# Nanobody design against a GrpB family protein

The target was a GrpB family protein from the Terrabacteria group.

Target sequence: MPGLAAKPVIDIQISVASLEATDAFLGPLTDMGLVYRADNPERTKRYFREPPGQRRTHVHVRQLGSFSQQFPLLFRDYLRCHLSAANEYAAAKRHCAAKFRNDRPGYVQAKDAFVWDIIRRADAWAQHTGWTPGPSDA

Starting nanobody, numbered sequentially along the chain: QVQLVESGGGLVQSGDSLRLSCTASGRISNLLFIGWYRQAPGKRRELVADIFTGDKIIYADSVKGRFTISRDNTKDTVYLQMNSLKPEDTAVYYCNAGARSTDDEYWGKGTQVTVSS

Co-folded model of the target and the binder:
Amino acid sequence: MPGLAAKPVIDIQISVASLEATDAFLGPLTDMGLVYRADNPERTKRYFREPPGQRRTHVHVRQLGSFSQQFPLLFRDYLRCHLSAANEYAAAKRHCAAKFRNDRPGYVQAKDAFVWDIIRRADAWAQHTGWTPGPSDA
Amino acid sequence: QVQLVESGGGLVQSGDSLRLSCTASGRISNLLFIGWYRQAPGKRRELVADIFTGDKIIYADSVKGRFTISRDNTKDTVYLQMNSLKPEDTAVYYCNAGARSTDDEYWGKGTQVTVSS
Repeated sequence: MPGLAAKPVIDIQISVASLEATDAFLGPLTDMGLVYRADNPERTKRYFREPPGQRRTHVHVRQLGSFSQQFPLLFRDYLRCHLSAANEYAAAKRHCAAKFRNDRPGYVQAKDAFVWDIIRRADAWAQHTGWTPGPSDA
Repeated sequence: QVQLVESGGGLVQSGDSLRLSCTASGRISNLLFIGWYRQAPGKRRELVADIFTGDKIIYADSVKGRFTISRDNTKDTVYLQMNSLKPEDTAVYYCNAGARSTDDEYWGKGTQVTVSS
């Protein structure tokens, strides 16, 4: 239950060699008490939640080398290294928040447009510099 | 500073079509978005259609299927093709754009569209 000053959600990404090799992660994660959400519709990851009563925790298991694993890391790393792009992203978010103040789906669609613009530039940068994802953050 | 000039408004009959144009004084490819708002008398200004960077297009539900937004980057012009016009489409239509890297927004002076029964 997030209130107005809600507790932060713990958001963990784990990278695995294969999502089809479930033995590598399903047992160990459920043995730690995490609850597998097989009903999650996103097929590019596996999703686990906290045990009942524990701090809200979202665990995302993604395949190493996949777009789903690389995209958030590439986006983060690119913006950390490129102040002008970070400023563009911040300004674009403010424009869209104002424009779609009471229209969450409109905001998401508009935000996606400039997120893809940024990631296209980040991908070119990654190819040029030889970027690879670093260790997953927790 | 970007100036936006609308044209193409007028008086038409219900069911008619009309095409609005908005010409920018700068490169529209350098804008985060460019598109159209409208304001009927006594109503709040509302979004009609926008083109965002990467050619993402957003329409208001009330105009989907009837209106089409497009752009010509070589002429720095955005068009709004309005088909199957209804009296409730009567409004002043404003061109609107936002800068890519700042909070700057630009507005045209508007063009009147009147749809009679």

All structures and outcomes described here were computational predictions of the binding interface, not measurements.

## 1. Gly54Leu and Ile57Lys

The first step changed Gly54 and Ile57 in the binder's CDR2, neither of which touched the target steadily. The variant showed improved predicted binding and became the current lead.

Leu54 packed against target Trp116, Asp117 and Arg120, and binder Thr53 gained a hydrogen bond to Asp117. Lys57 made no steady contact. Leucine covering previously unused surface was the likelier cause, although the changes were not separated.

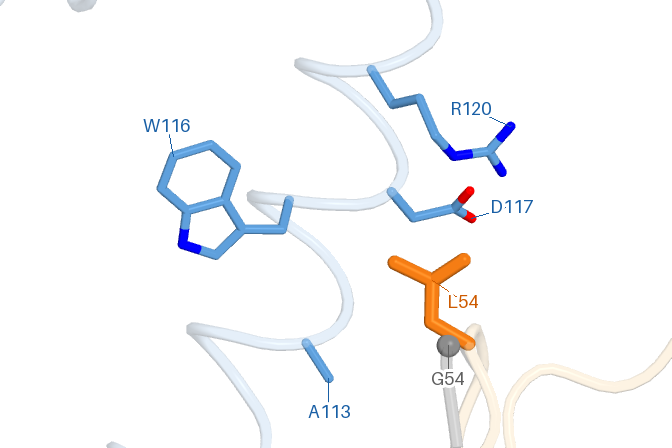
Gly54Leu beside target Ala113, Trp116, Asp117 and Arg120, with the old side chain gray, the new one orange and target residues blue. Each close-up shows one of several predicted models, with close polar atoms joined by dashes; the text follows the consensus of the predictions, so the two can differ.

## 2. Gly98Pro

Binder Gly98, in CDR3, only grazed target His95. Proline there sharply weakened predicted binding, and the change was dropped.

The variant could not be placed on the target with confidence. Proline restricts the backbone, so it may have prevented a loop shape that glycine allowed.

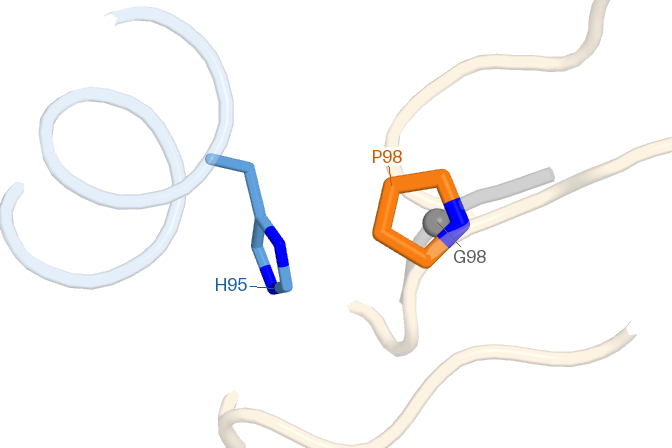
Gly98Pro near target His95.

## 3. Leu32Met and Asp50Ile

Binder Leu32 in CDR1 rested on target Ala92 and His95, while Asp50 in CDR2 formed a salt bridge with target Lys99. As I read the prediction, replacing them was a loss for binding, and the current lead stayed.

Met32 reached further, adding target Glu88 and Phe114, but Ile50 could only pack against Lys99. Binder Glu105 took up a salt bridge to that lysine, while binder Arg100 lost its bridge to target Asp117. Removing the lysine's original partner plausibly outweighed the added packing, though either change could have contributed.

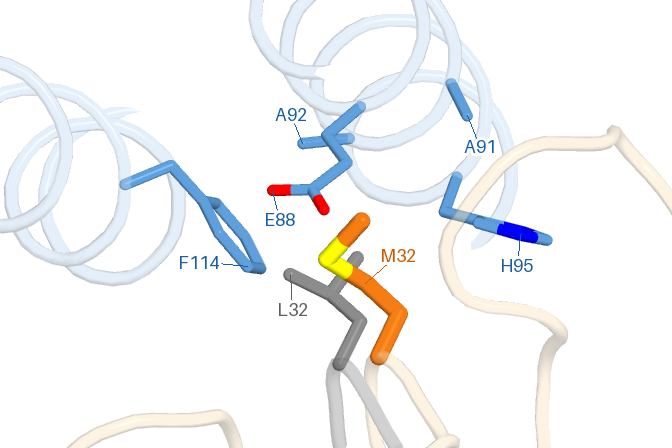
Leu32Met among target Glu88, Ala91, Ala92, His95 and Phe114.

## 4. Asp103His

Asp103 in the binder's CDR3 lay against target Arg94 and formed a salt bridge with it. Predicted binding deteriorated after the change to histidine, which was not kept.

His103 packed on target Ala91 and Arg94 and hydrogen bonded to the arginine. The larger ring may have fitted this spot less well, with no negative charge to compensate.

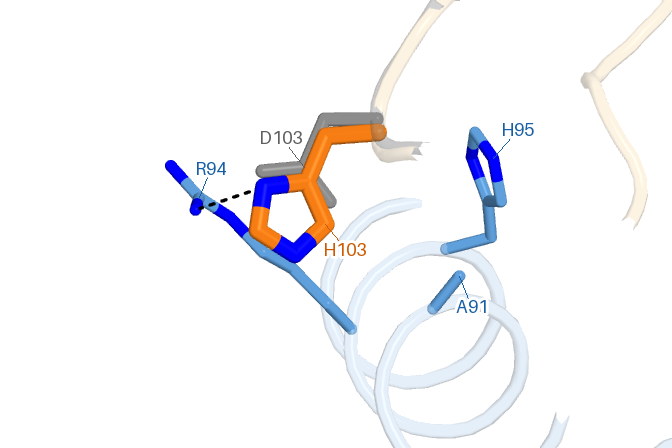
Asp103His beside target Ala91, Arg94 and His95.

## 5. Phe52Trp

Binder Phe52 in CDR2 sat against target Cys96, Lys99, Phe100 and Ala110. The Phe52Trp variant showed improved predicted binding and became the current lead.

Trp52 kept those contacts and extended to target Phe114. Next door, binder Thr53 traded its Phe114 packing and Asp117 hydrogen bond for a hydrogen bond to the Ala113 backbone. The larger ring probably filled this mostly nonpolar space between helices more completely.

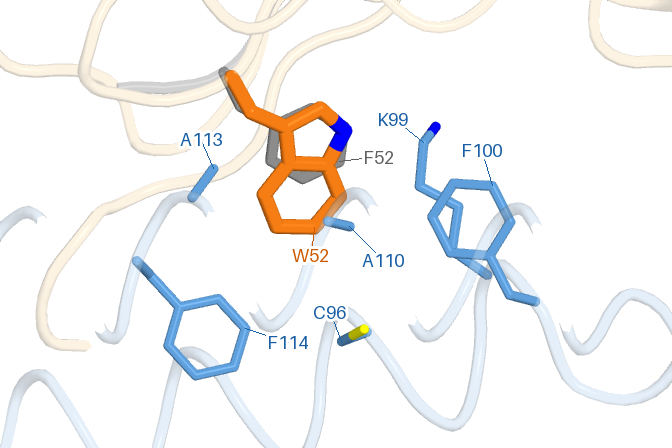
Phe52Trp among target Cys96, Lys99, Phe100, Ala110, Ala113 and Phe114.

## 6. Thr53Ser

Binder Thr53 hydrogen bonded to the target backbone at Ala113 and Phe114 and leaned on Asp117. Serine had essentially no effect on predicted binding, so threonine stayed.

Ser53 packed against the same residues without the hydrogen bonds. This suggested that neither those bonds nor threonine's methyl group was essential.

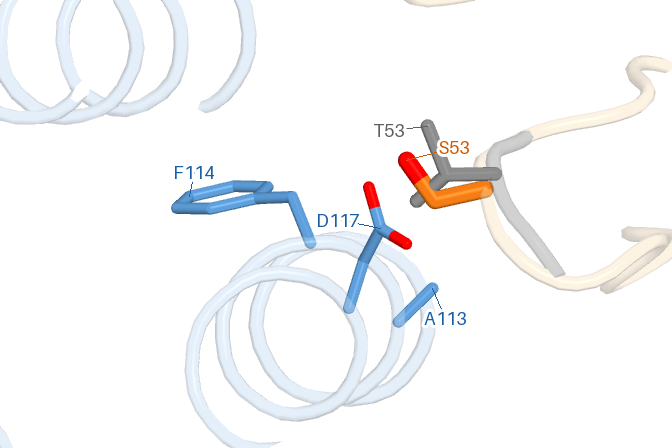
Thr53Ser against target Ala113, Phe114 and Asp117.

## 7. Thr53Gly and Lys56Phe

This step removed the binder's Thr53 side chain from beside target Ala113, Phe114 and Asp117, and replaced its CDR2 neighbor Lys56, which lay along target Gln109 and Ala113. I read the pair as a large predicted loss for binding, and neither change was kept.

Gly53 hardly reached Ala113, and Phe56 touched only that residue. The unchanged binder Leu54 also lost its packing on target Trp116 and Asp117. A more flexible loop may have lifted away from the helix, but glycine's share could not be separated from phenylalanine's.

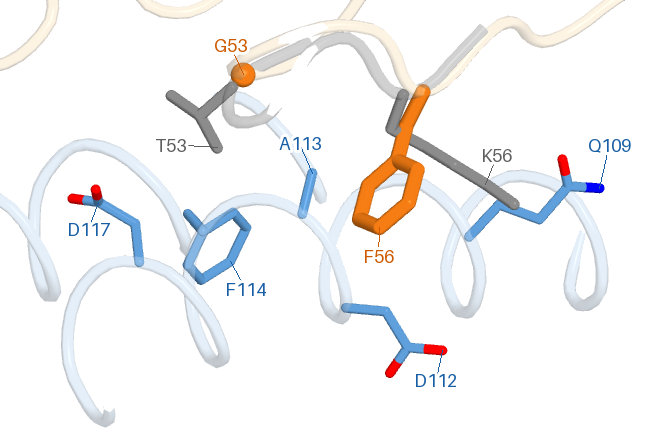
Lys56Phe and Thr53Gly near target Gln109, Asp112, Ala113, Phe114 and Asp117.

## 8. Leu31Phe, Thr53Pro and Asp103Gly

Binder Leu31 in CDR1 had no steady target contact, Thr53 met target Ala113, Phe114 and Asp117, and Asp103 paired with target Arg94. Predicted binding improved after these changes, and all were carried into the current lead.

Phe31 remained out of steady contact, while Pro53 packed where threonine had. Gly103 gave up the salt bridge and made a backbone hydrogen bond to target His95, as binder Ala99 and Thr102 lost theirs. Binder Trp52 and Glu105 now touched His95, Leu32 no longer did, and binder Arg100 formed a salt bridge with target Glu88. Proline may have steadied CDR2, but no single change could be credited.

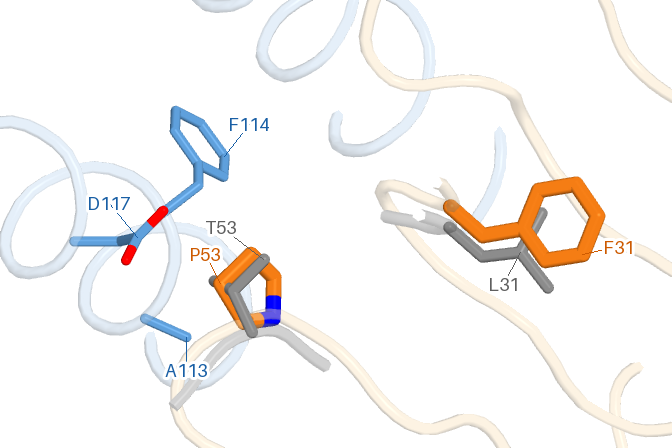
Thr53Pro and Leu31Phe, with target Ala113, Phe114 and Asp117.

## 9. Asp50Asn and Glu105Lys

Binder Asp50 held the salt bridge to target Lys99, and Glu105 in CDR3 rested on target His95. The variant showed greatly reduced predicted binding and was set aside.

No reliable binding mode emerged. Together the changes removed negative charges and added a positive one near a lysine-bearing helix, so an electrostatic mismatch seemed likely. Neither was tested alone.

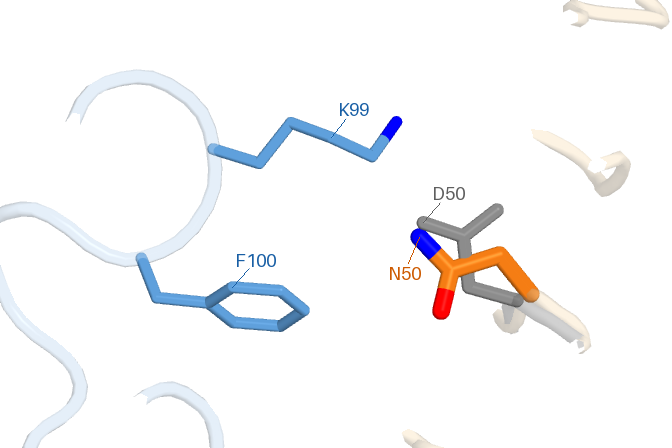
Asp50Asn laid onto the earlier design's pose, with target Lys99 and Phe100.

## 10. Pro53Leu, Leu54Ile and Gly103Phe

Binder Pro53 and Leu54 together covered target Ala113, Phe114, Trp116, Asp117 and Arg120, while the Gly103 backbone bonded to target His95. Changing them severely weakened predicted binding, and the current lead stood.

The variant's position on the target was too uncertain to assign contacts. Added bulk at 53 or 103, or the different branching at 54, could each have disturbed the fit.

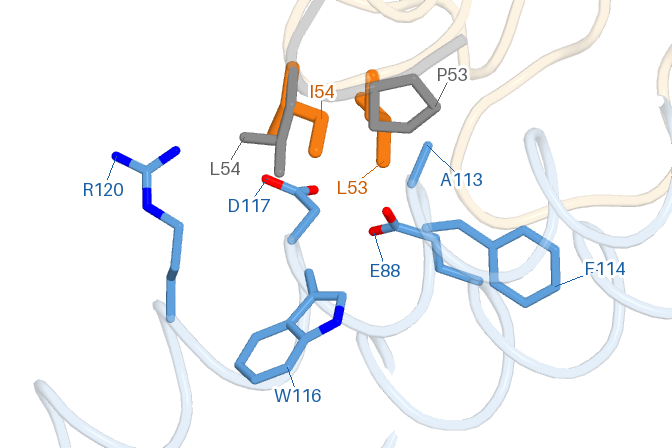
Leu54Ile and Pro53Leu laid onto the earlier design's pose, near target Ala113, Phe114, Trp116, Asp117 and Arg120.

## 11. Leu32Arg and Asn96Gln

Binder Leu32 touched target Ala92, and Asn96 at the base of CDR3 hydrogen bonded to target Lys99. To my eye the prediction showed a major loss for binding, and both changes were discarded.

Arg32 packed on target Ala91 and Ala92 and hydrogen bonded to His95. Gln96 kept the bond to Lys99, but binder Trp52 lost touch with His95. These contacts did not explain so large a drop, though the longer side chains may have crowded the site.

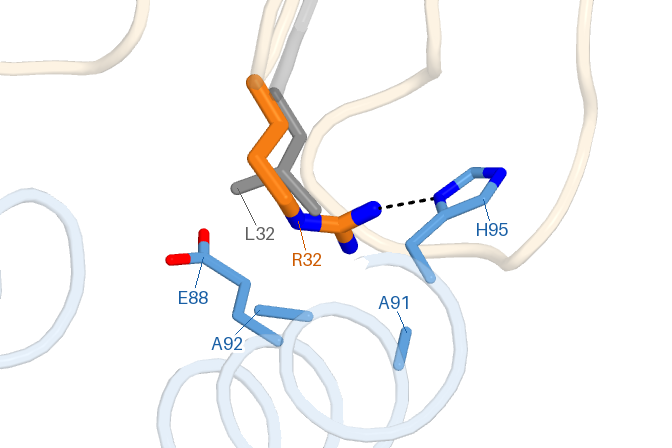
Leu32Arg beside target Glu88, Ala91, Ala92 and His95.

## 12. Leu54Thr

Binder Leu54 lay across target Trp116, Asp117 and Arg120. Predicted binding deteriorated sharply with threonine, so leucine was retained.

Thr54 reached only Asp117, and binder Trp52 again lost contact with target His95. The shorter, more polar side chain apparently could not cover the tryptophan ring and the arginine's hydrocarbon stem. This supported leucine's role in the first step.

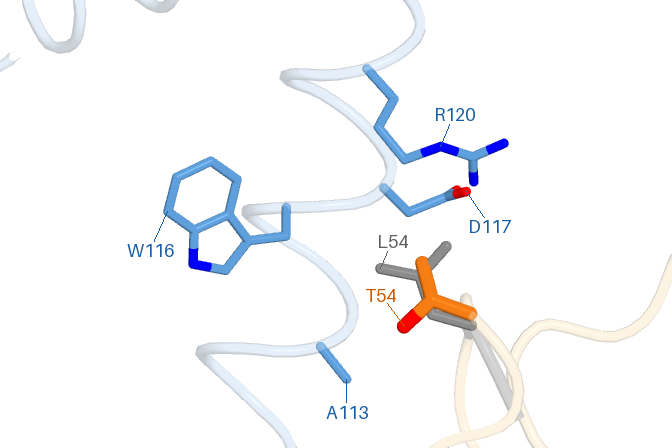
Leu54Thr near target Ala113, Trp116, Asp117 and Arg120.

## 13. Gly103Asp

This step restored the binder's original aspartate in place of Gly103, whose backbone bonded to target His95. The variant showed roughly unchanged predicted binding, and glycine stayed.

Asp103 regained its salt bridge to target Arg94, and binder Leu32, Ala99 and Thr102 recovered their His95 contacts. In exchange, binder Trp52 left His95 and binder Arg100 lost target Glu88. The two arrangements seemed about equivalent, which pointed to Pro53 or Phe31 as the source of the gain in step 8. Only Pro53 touched the target steadily.

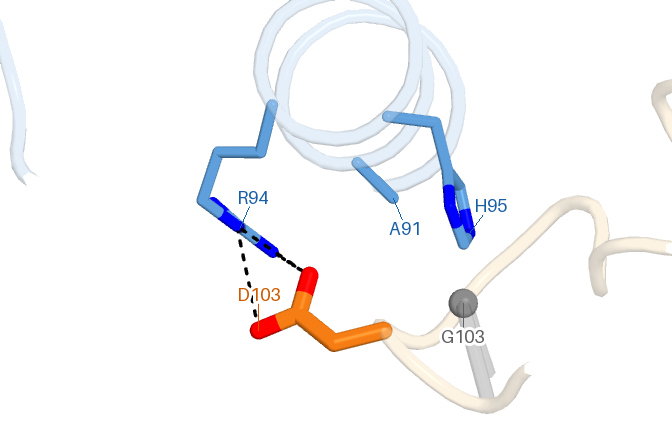
Gly103Asp beside target Ala91, Arg94 and His95.

## 14. Trp52Phe, Pro53Thr and Gly103Thr

Binder Trp52 reached target His95, Cys96, Lys99, Phe100, Ala110 and Phe114, Pro53 sat on Ala113, Phe114 and Asp117, and Gly103 bonded to His95. These changes greatly weakened predicted binding, and none was adopted.

Phe52 fell short of His95 and Phe114, while Thr53 kept proline's contacts and added a hydrogen bond to Asp117. Thr103 touched target Arg94 without a salt bridge, and binder Arg100 lost its bridge to target Glu88. The smaller ring at 52 probably contributed, consistent with step 5, but the other changes may have mattered too.

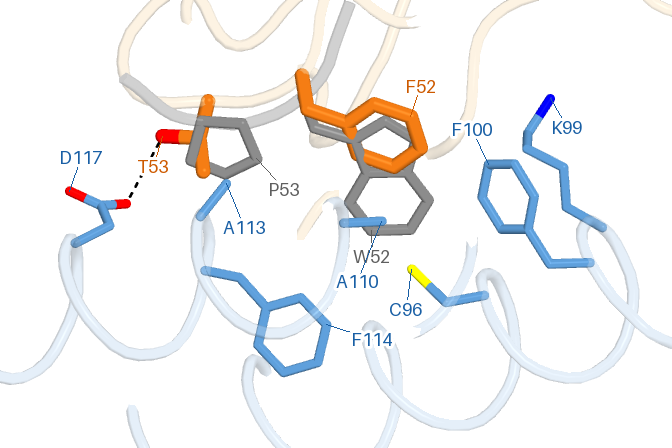
Trp52Phe and Pro53Thr among target Cys96, Lys99, Phe100, Ala110, Ala113, Phe114 and Asp117.

## 15. Leu54Ile

Binder Leu54, packed on target Trp116, Asp117 and Arg120, was exchanged for its isomer. I took the prediction as a loss for binding, and the current lead remained.

Ile54 kept Asp117 and Arg120 and touched target Ala113 but, like threonine, missed Trp116. Both side chains branch close to the backbone, which suggested that leucine's shape mattered as well as its nonpolar character.

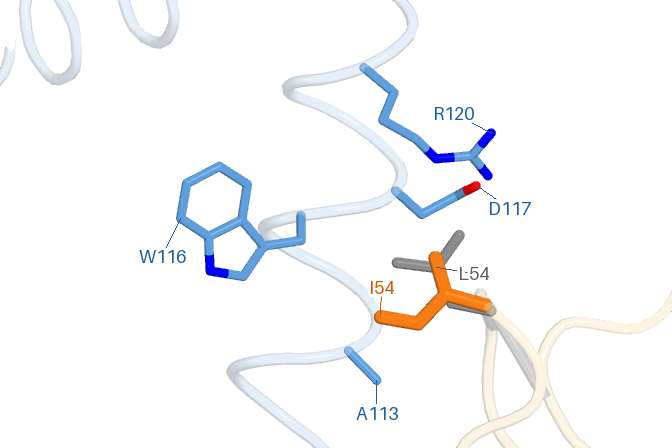
Leu54Ile near target Ala113, Trp116, Asp117 and Arg120.

## The final design and what this target wants

The best design came from step 8 and carried Leu31Phe, Phe52Trp, Thr53Pro, Gly54Leu, Ile57Lys and Asp103Gly. It had a confidently modelled interface and was predicted to bind far better than the start.

Final sequence: QVQLVESGGGLVQSGDSLRLSCTASGRISNFLFIGWYRQAPGKRRELVADIWPLDKKIYADSVKGRFTISRDNTKDTVYLQMNSLKPEDTAVYYCNAGARSTGDEYWGKGTQVTVSS

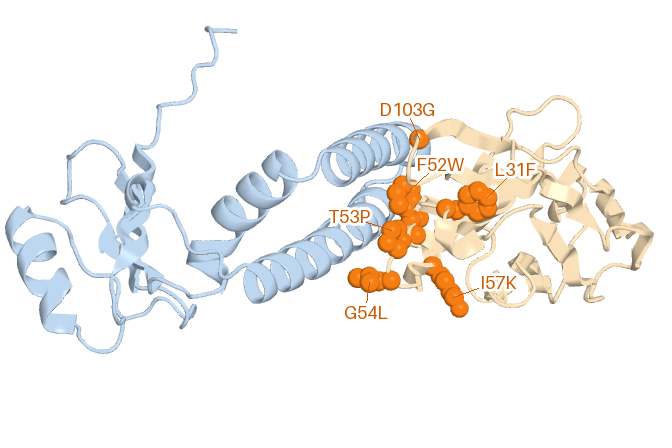
The final complex, with the target pale blue, the binder pale orange and side chains that differ from the start as orange spheres.

The predictions favored close nonpolar packing by CDR2 against the target's helices. The best-supported choices were tryptophan at binder position 52, between target Cys96, Phe100, Ala110 and Phe114, and leucine at 54, reaching target Trp116. Position 53 accepted proline, threonine or serine, while glycine and leucine appeared only in much weaker combinations. Binder Phe33, Leu47 and Ile58 also packed at the site but were never varied, and Phe31 and Lys57 had no demonstrated role.

The predictions also favored keeping the polar partners of target Lys99: binder Asp50, Asn96 and the untested Tyr37. Both variants lacking Asp50 fared worse, although each carried another change. Position 103 suited glycine or aspartate about equally. The changes to avoid were histidine at 103, proline at 98, and threonine or isoleucine at 54. On the weaker evidence of combined changes, the predictions also discouraged replacing binder Leu32, Lys56 or Glu105.